Mutations in a minibinder against an archaeal tRNA(adenine(34)) deaminase

The starting design is an 89-residue minibinder that lays its first two helices against a tRNA(adenine(34)) deaminase from Archaea. All structures and binding outcomes described here are computed, and none is measured.

Target sequence: MSDPGFDAFDHDAHMRRAFDLAREATERGDEPFGSVLVRDDAVVAAESNRIVTEDDVRRHPELHLAYRACRETSPAERAETVMYTSTEPCPMCAGGMARAGFGRVVYSVGGGEIAEFTGREPSVRSAEILEGITEVVGPVLNDEGRAVHEAFGW

Starting design: NNNYSRLLRDFFEFIEKDPPPEFLLGVSKGMFKAGLGGMFGPEELRALIKKYRELAEKYKDDPKLRKEFLEMAEEVEEKLEELEERLRQ

Folding the sequences together gives this model.
């Protein structure tokens, strides 16, 4: 069967919502990461990064959304869900997302790019961790996503 | 600190938050599928082995969960043996 019509979703609008969440995180004193879950082209959940301000590593937005989705929705609903995230998920988040089984994740800024911004070691790409489970698509609106990180000033 | 110390610290902190076992297994499998288990030192590997064995006992009444946590512990034991062999040379 073809995918559940994900290509018809308004990807740019959903990704821009993720960018707004990333900027909201920086206004609080967190690093600029934001994510949304979308089903039937409607945002059904949204999170901004709260790791630093809440002192809780579970508050990676991708990890927290995966956790919420597992608690609140069925496997069939998750297979119909797309995550839009401002930055490609780290390995810890991708592992949690594998448990959730989202149909697709769309990112703007890739893991190699965030490694350049932060000076941190690049990690394995999320597509390797999510192979056979969640389709990984990106970059989308890469220039806009990078601008969020440039404004933050790592 | 090395570039991996933040990810490793976050992973151990995540485990200490006592997440739901199926979610912890997903995160754990992703971390080791990524090869990040090779970034741990002997003390961290021993702590993970102990933790996964404790979880297997905690969930002993769920045979699937028990089996999966023991398999994680065995995978970490193999990494520890590999590391200890290199350190002897």
């Amino acid at each position: 069967m073809s995918d559940p019509g994900f290509d018809a979703f308004d990807h740019d609008a959903h990704m821009r919502r993720a960018f707004d969440l990333a900027r909201e995180a920086t206004e609080r004193g967190d690093e600029p990461f934001g994510s949304v879950l979308v089903r039937d082209d409607a945002v059904v959940a949204a999170e901004s990064n709260r790791i630093v301000t809440e002192d809780d590593v579970r508050r990676h937005p991708e990890l927290h959304l995966a956790y919420r989705a597992c608690r609140e929705t069925s496997p069939a609903e998750r297979a119909e869900t797309v995550m839009y995230t401002s930055t490609e998920p780290c390995p810890m988040c991708a592992g949690g997302m594998a448990r959730a089984g989202f149909g697709r994740v769309v990112y703007s800024v890739g893991g190699g790019e965030i490694a350049e911004f932060t000076g941190r070691e690049p990690s394995v790409r999320s597509a390797e961790i999510l192979e056979g489970i969640t389709e990984v698509v990106g970059p989308v609106l890469n220039d806009e996503g990078r601008a969020v990180h440039e404004a933050f000033g790592w | 600190n090395n570039n991996y110390s933040r990810l490793l610290r976050d992973f151990f902190e995540f485990i200490e938050k006592d997440p739901p076992p199926e979610f912890l297994l997903g995160v754990s499998k992703g971390m080791f599928k990524a090869g990040l288990g090779g970034m741990f030192g002997p003390e961290e590997l021993r702590a993970l082995i102990k933790k996964y064995r404790e979880l297997a006992e905690k969930y002993k009444d769920d045979p699937k969960l028990r089996k999966e946590f023991l398999e994680m512990a065995e995978e970490v034991e193999e990494k520890l043996e590999e590391l200890e062999e290199r350190l002897r040379q």

Helix 1 of the binder runs mostly along target loops. Its R6 forms a salt bridge with target E31, L7 rests on target P91, and D10, E13, F14 and K17 line up along target V57 and R58. Helix 2 faces a more helical surface, with F23 near target L63 and Y67, V27 and M31 against target M92, and K33 and A34 against target I129.

Each step makes one mutation in the baseline, meaning the best design so far, and is compared with it.

Step 1. E13F replaces a helix 1 glutamate that lies against target V57, close to the like charge of target D55. The predicted effect is negative. The phenylalanine touches target D56 and V57, but on helix 2, binder F23 loses target R99 and binder K33 loses its hydrogen bond to the backbone of target I129. The backbone of binder E22 gains a hydrogen bond to R99. These distant changes suggest a shift in seating that outweighs any relief of charge repulsion. E13 stays.

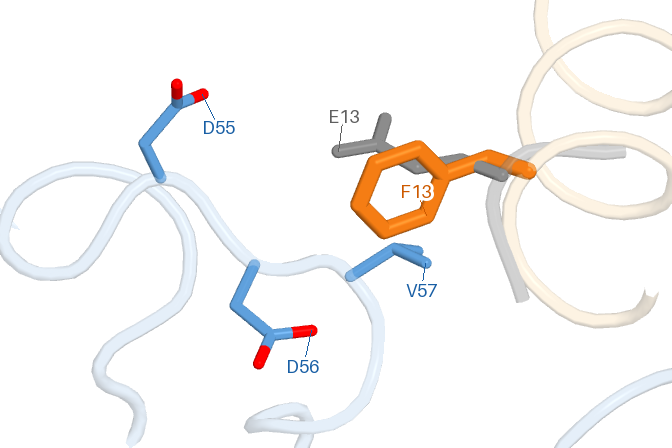
E13F beside target D55, D56 and V57, with the old side chain in gray, the new one in orange and target residues in blue. In every panel, a dashed line is a polar contact in that particular model; the text goes by what most predictions agree on, which may be fewer bonds.

Step 2. M31G removes a helix 2 side chain that sits against target P91 and M92. This is predicted to impair binding. Glycine keeps no stable contact with the target. Binder F11 now reaches M92 while F14 loses it, and the K33 hydrogen bond disappears again. The likely costs are lost cover over a nonpolar patch and glycine's tendency to loosen a helix. The starting design remains the baseline.

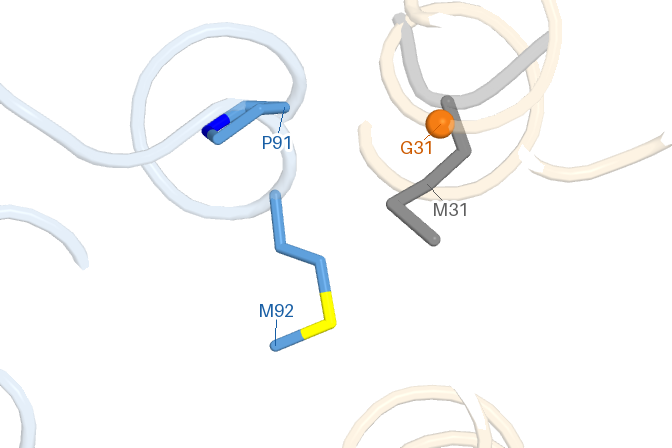
M31G with target P91 and M92.

Step 3. R6N changes the helix 1 arginine that pairs with target E31 and also lies against the positively charged target R120. Predicted binding is essentially unchanged. Asparagine makes no lasting target contact, and the K33 hydrogen bond is lost. The attraction to E31 may be roughly cancelled by repulsion from R120, so that giving up both costs little. The mutation is not kept.

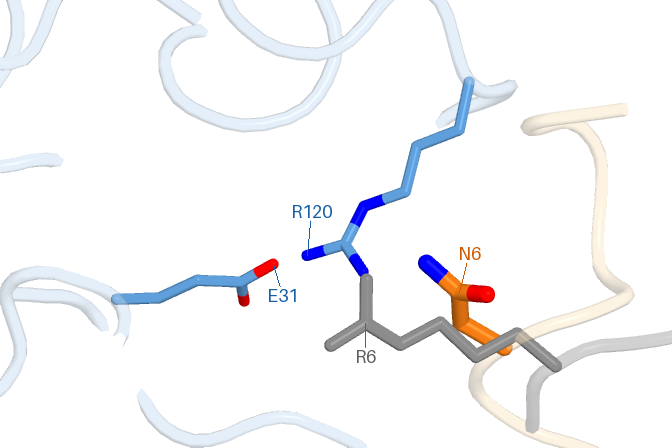
R6N with target E31 and R120.

Step 4. K17Y replaces a helix 1 lysine that rests against target R58, another positive side chain. The variant is expected to be a stronger binder. Tyrosine spreads across target D56, V57 and R58, and binder D10 gains contact with target M92. Removing the repulsion and laying a broad ring on the loop could both contribute. The K33 hydrogen bond is absent here too, so it seems a poor guide to the outcome. K17Y enters the baseline.

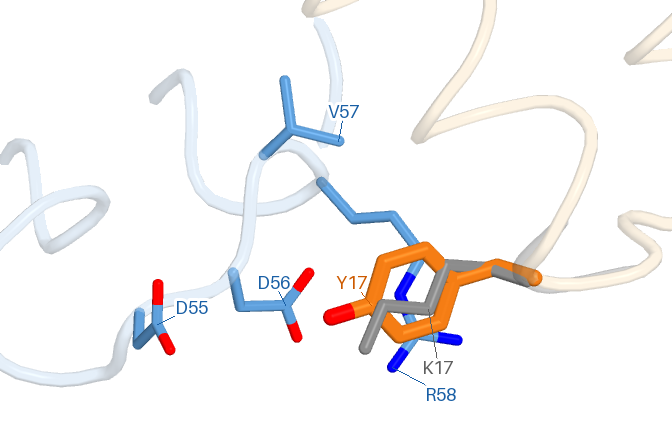
K17Y beside the target loop from D55 to R58.

Step 5. F14M exchanges a helix 1 ring, which in this baseline contacts target R58 and L63, for a flexible nonpolar chain. Predicted binding is sharply reduced. Methionine only grazes R58, and binder E13 no longer sits near target D55. Hydrophobic character alone appears insufficient here: the flat, rigid ring probably fills the space between R58 and L63 in a way that a thin chain cannot. The baseline keeps F14.

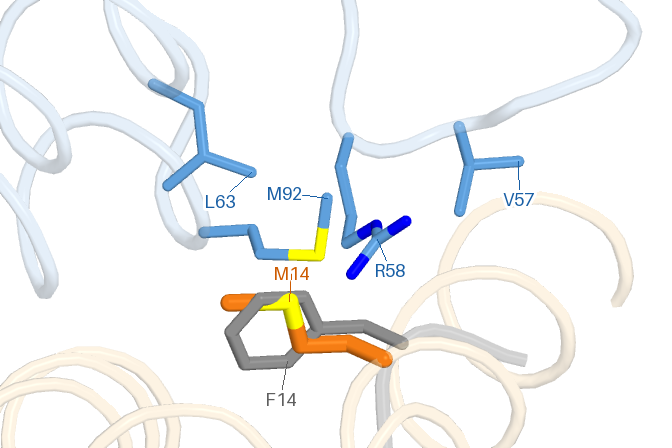
F14M among target V57, R58, L63 and M92.

Step 6. G30L adds a side chain to helix 2 where glycine makes only glancing contact with target P91, G95 and I129. The predicted effect is strongly negative. The variant cannot be placed reliably on the target, so there are no new contacts to interpret. A plausible reason is that the helix passes too close to the target at this point to make room for leucine. G30 is retained.

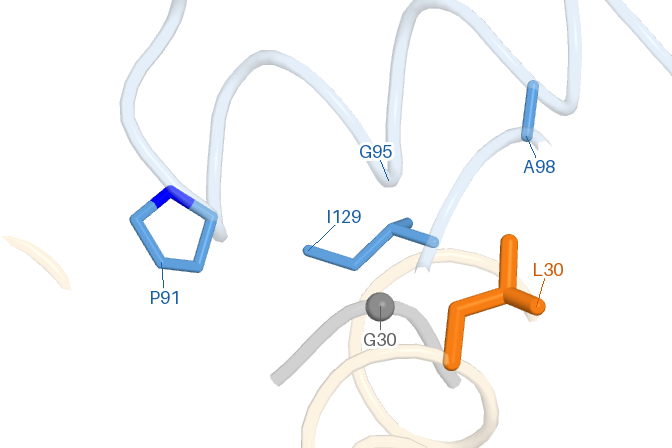
G30L with target P91, G95, A98 and I129.

Step 7. F23V shortens a helix 2 residue surrounded by target L63, A66, Y67, C70, G96 and R99. It is expected to reduce affinity greatly. Valine reaches only C70, and binder M31 loses target P91. The phenylalanine seems to act as an anchor in a largely nonpolar pocket between target helices, which a short, branched side chain leaves mostly empty. The baseline does not change.

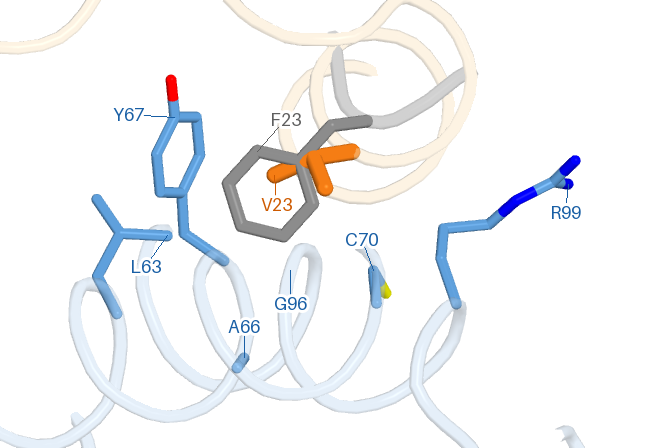
F23V among target L63, A66, Y67, C70, G96 and R99.

Step 8. F14E puts a negative charge in place of the helix 1 ring that lies against target R58 and L63. The result is expected to be a much weaker binder. No dependable bound arrangement emerges, so contacts cannot supply the reason. Glutamate could in principle pair with R58, but it removes the ring and would bring a charge next to nonpolar L63. Together with F14M, this points to a need for aromatic bulk, and F14 stays.

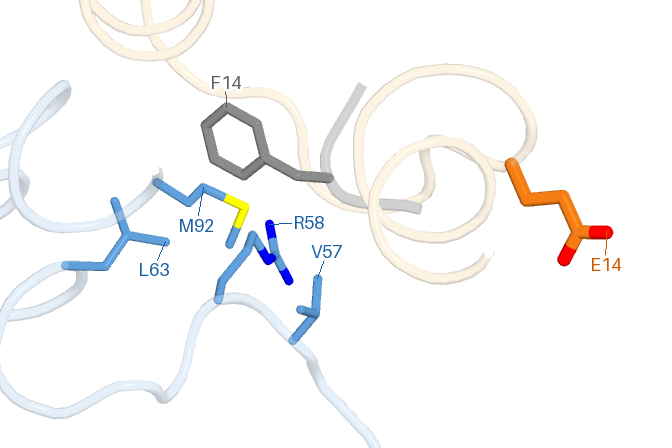
F14E laid onto the earlier design's pose, with target V57, R58, L63 and M92.

Step 9. R6G strips the side chain from the helix 1 position that contacts target E31 and R120. The predicted effect is about neutral. Glycine has no persistent contact with the target, and the rest of the interface holds. As with R6N, the salt bridge appears to bring little net benefit, perhaps because of the like charge beside it. The baseline keeps R6.

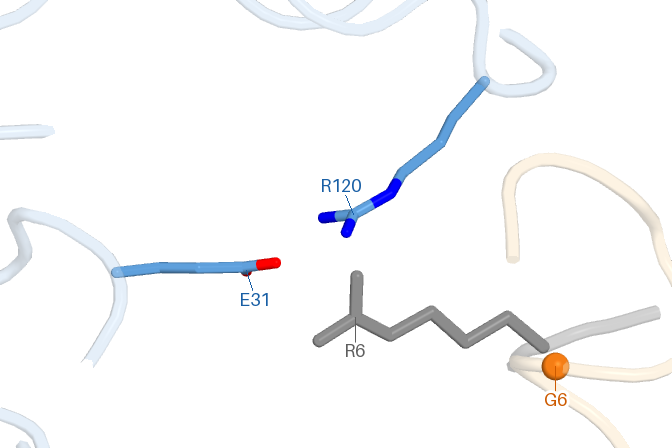
R6G with target E31 and R120.

Step 10. Y17Q swaps the helix 1 tyrosine lying across target D56, V57 and R58 for a neutral amide. Predicted binding is reduced. Glutamine touches R58 and forms a hydrogen bond with it, but leaves D56 and V57 uncovered. Since glutamine also avoids the original lysine's charge, the ring's wider contact probably accounts for part of tyrosine's advantage. Y17 is kept.

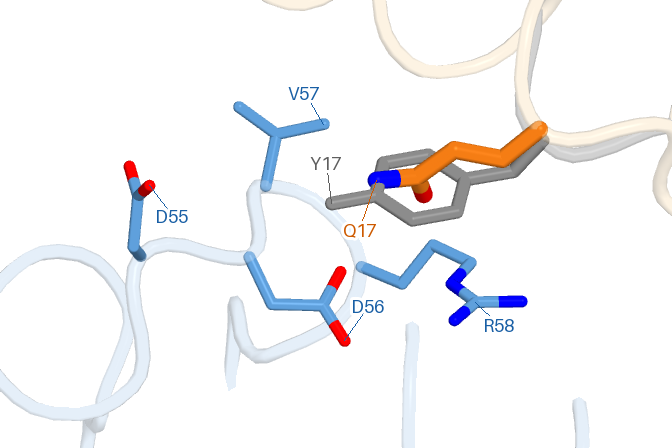
Y17Q beside target D55, D56, V57 and R58.

Step 11. Y17N places a shorter amide at the same position, again replacing the ring that covers target D56 through R58. The mutation is predicted to impair binding. Asparagine contacts only R58, with a hydrogen bond from the binder backbone. Both amides thus gain a hydrogen bond while covering less of the loop, which suggests that coverage matters more here. Tyrosine remains in the baseline.

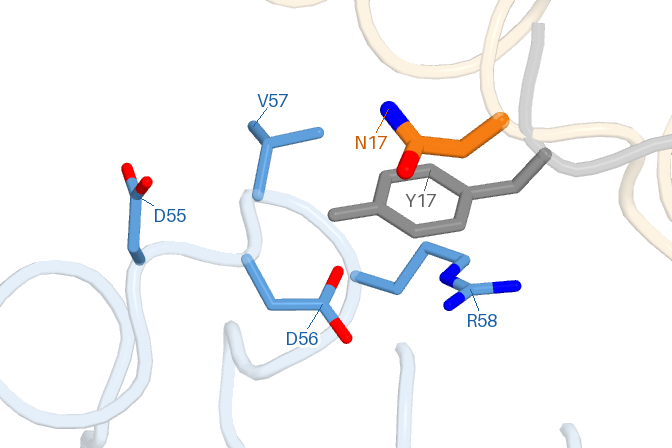
Y17N beside target D55, D56, V57 and R58.

Step 12. G30I introduces a branched side chain where the helix 2 glycine skims target P91, G95 and I129. It is expected to reduce affinity by a large margin. Isoleucine presses against target G95, A98 and I129, and binder Y17 gains a hydrogen bond to the backbone of target D55. Along helix 2, however, E22 loses target R99, K33 loses I129 and A34 loses P91. The added bulk probably wedges the helix away from its seat, an explanation that also fits G30L. G30 stays.

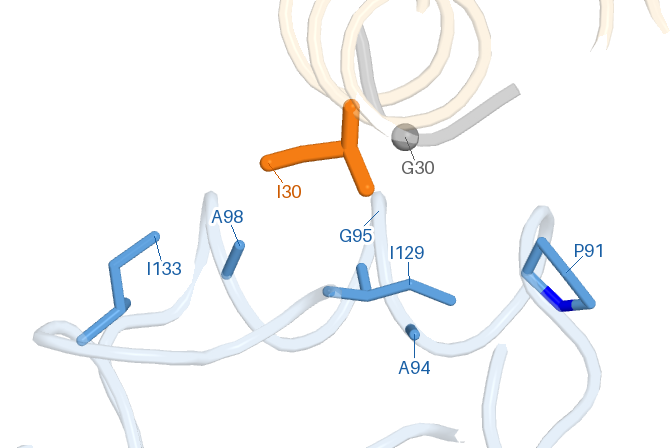
G30I with target P91, A94, G95, A98, I129 and I133.

Step 13. F11I alters a helix 1 phenylalanine that only brushes target M92. Predicted binding is greatly reduced. Isoleucine has no regular target contact, and the binder's N-terminal end loses several: N3 with target E121, R6 with target R120 and L7 with target P91. The slight direct contact of F11 does not explain so large an effect. Its ring may instead support the binder's own packing and hold helix 1 in position. The mutation is discarded.

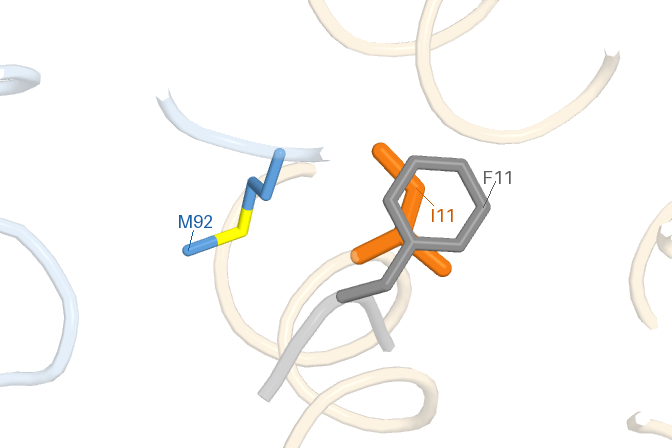
F11I with target M92.

Step 14. M39Q changes a methionine in the loop after helix 2 that has no consistent contact with the target. It is expected to enhance affinity greatly. Glutamine forms hydrogen bonds to the backbone of target P122 and V124 and lies against target S123 and V124. Meanwhile binder N3 loses target R120 and E121, and binder M31 loses target P91. An amide can both donate and accept hydrogen bonds, so it probably fastens this exposed stretch of backbone as methionine could not. M39Q joins K17Y in the baseline.

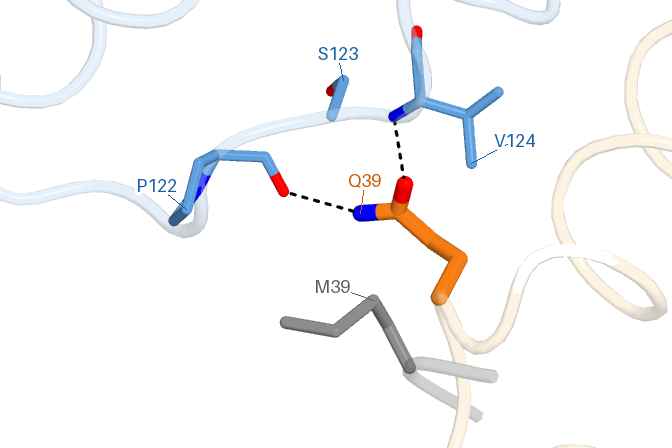
M39Q with target P122, S123 and V124, the old binder laid onto the new pose.

Step 15. M31L replaces the helix 2 methionine, which now contacts only target M92, with a branched residue of similar size. Predicted binding stays about the same. Leucine keeps the contact with M92. Set beside M31G, this suggests that the position needs nonpolar bulk but not methionine in particular. The baseline retains M31.

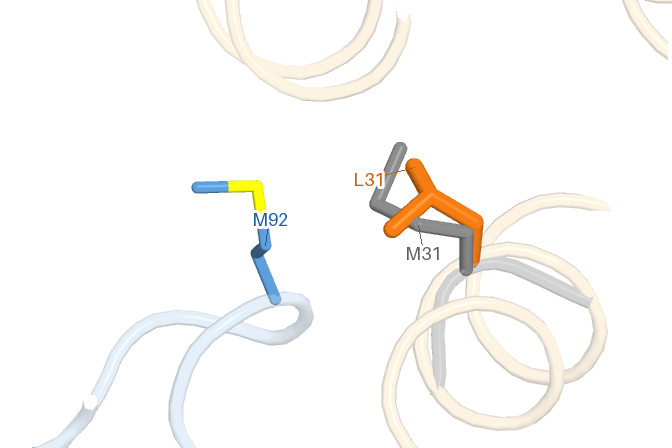
M31L with target M92.

The best design overall is K17Y/M39Q. It is expected to be a much stronger binder than the starting design, and its interface is modelled with confidence.

Final design: NNNYSRLLRDFFEFIEYDPPPEFLLGVSKGMFKAGLGGQFGPEELRALIKKYRELAEKYKDDPKLRKEFLEMAEEVEEKLEELEERLRQ

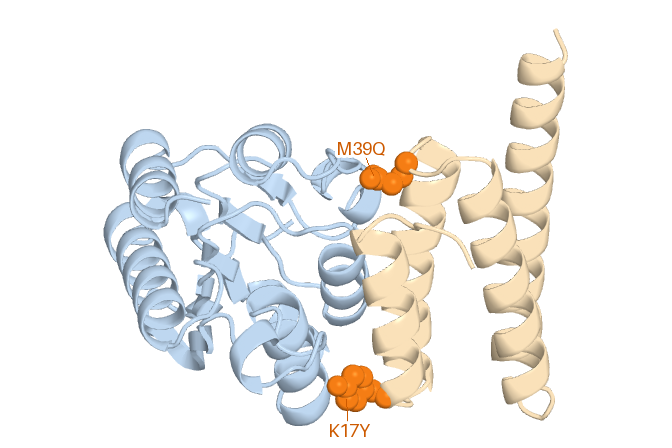
The whole final complex, with the target in pale blue, the binder in pale orange and the side chains of K17Y/M39Q as orange spheres.

For this target, the predictions favor a binder with aromatic side chains at three interface positions. F23 fills the pocket lined by target L63, A66, Y67, C70, G96 and R99, F14 sits among target R58, L63 and M92, and Y17 covers the target loop around D56 and R58. They also favor glutamine at binder position 39, to pair with the backbone of target P122 and V124, and a medium-sized nonpolar residue such as methionine or leucine at position 31, against target M92. Two binder residues with little direct contact are also worth preserving: G30, which seems to let helix 2 lie close to the target, and F11, which may brace helix 1.

The predictions disfavor adding bulk at binder position 30, removing the side chain at 31, putting phenylalanine at 13, and trading the rings at 11, 14, 17 or 23 for the nonaromatic residues tried, even where a hydrogen bond is gained. Position 6 is more permissive, since its salt bridge with target E31 can be given up with little change in predicted binding.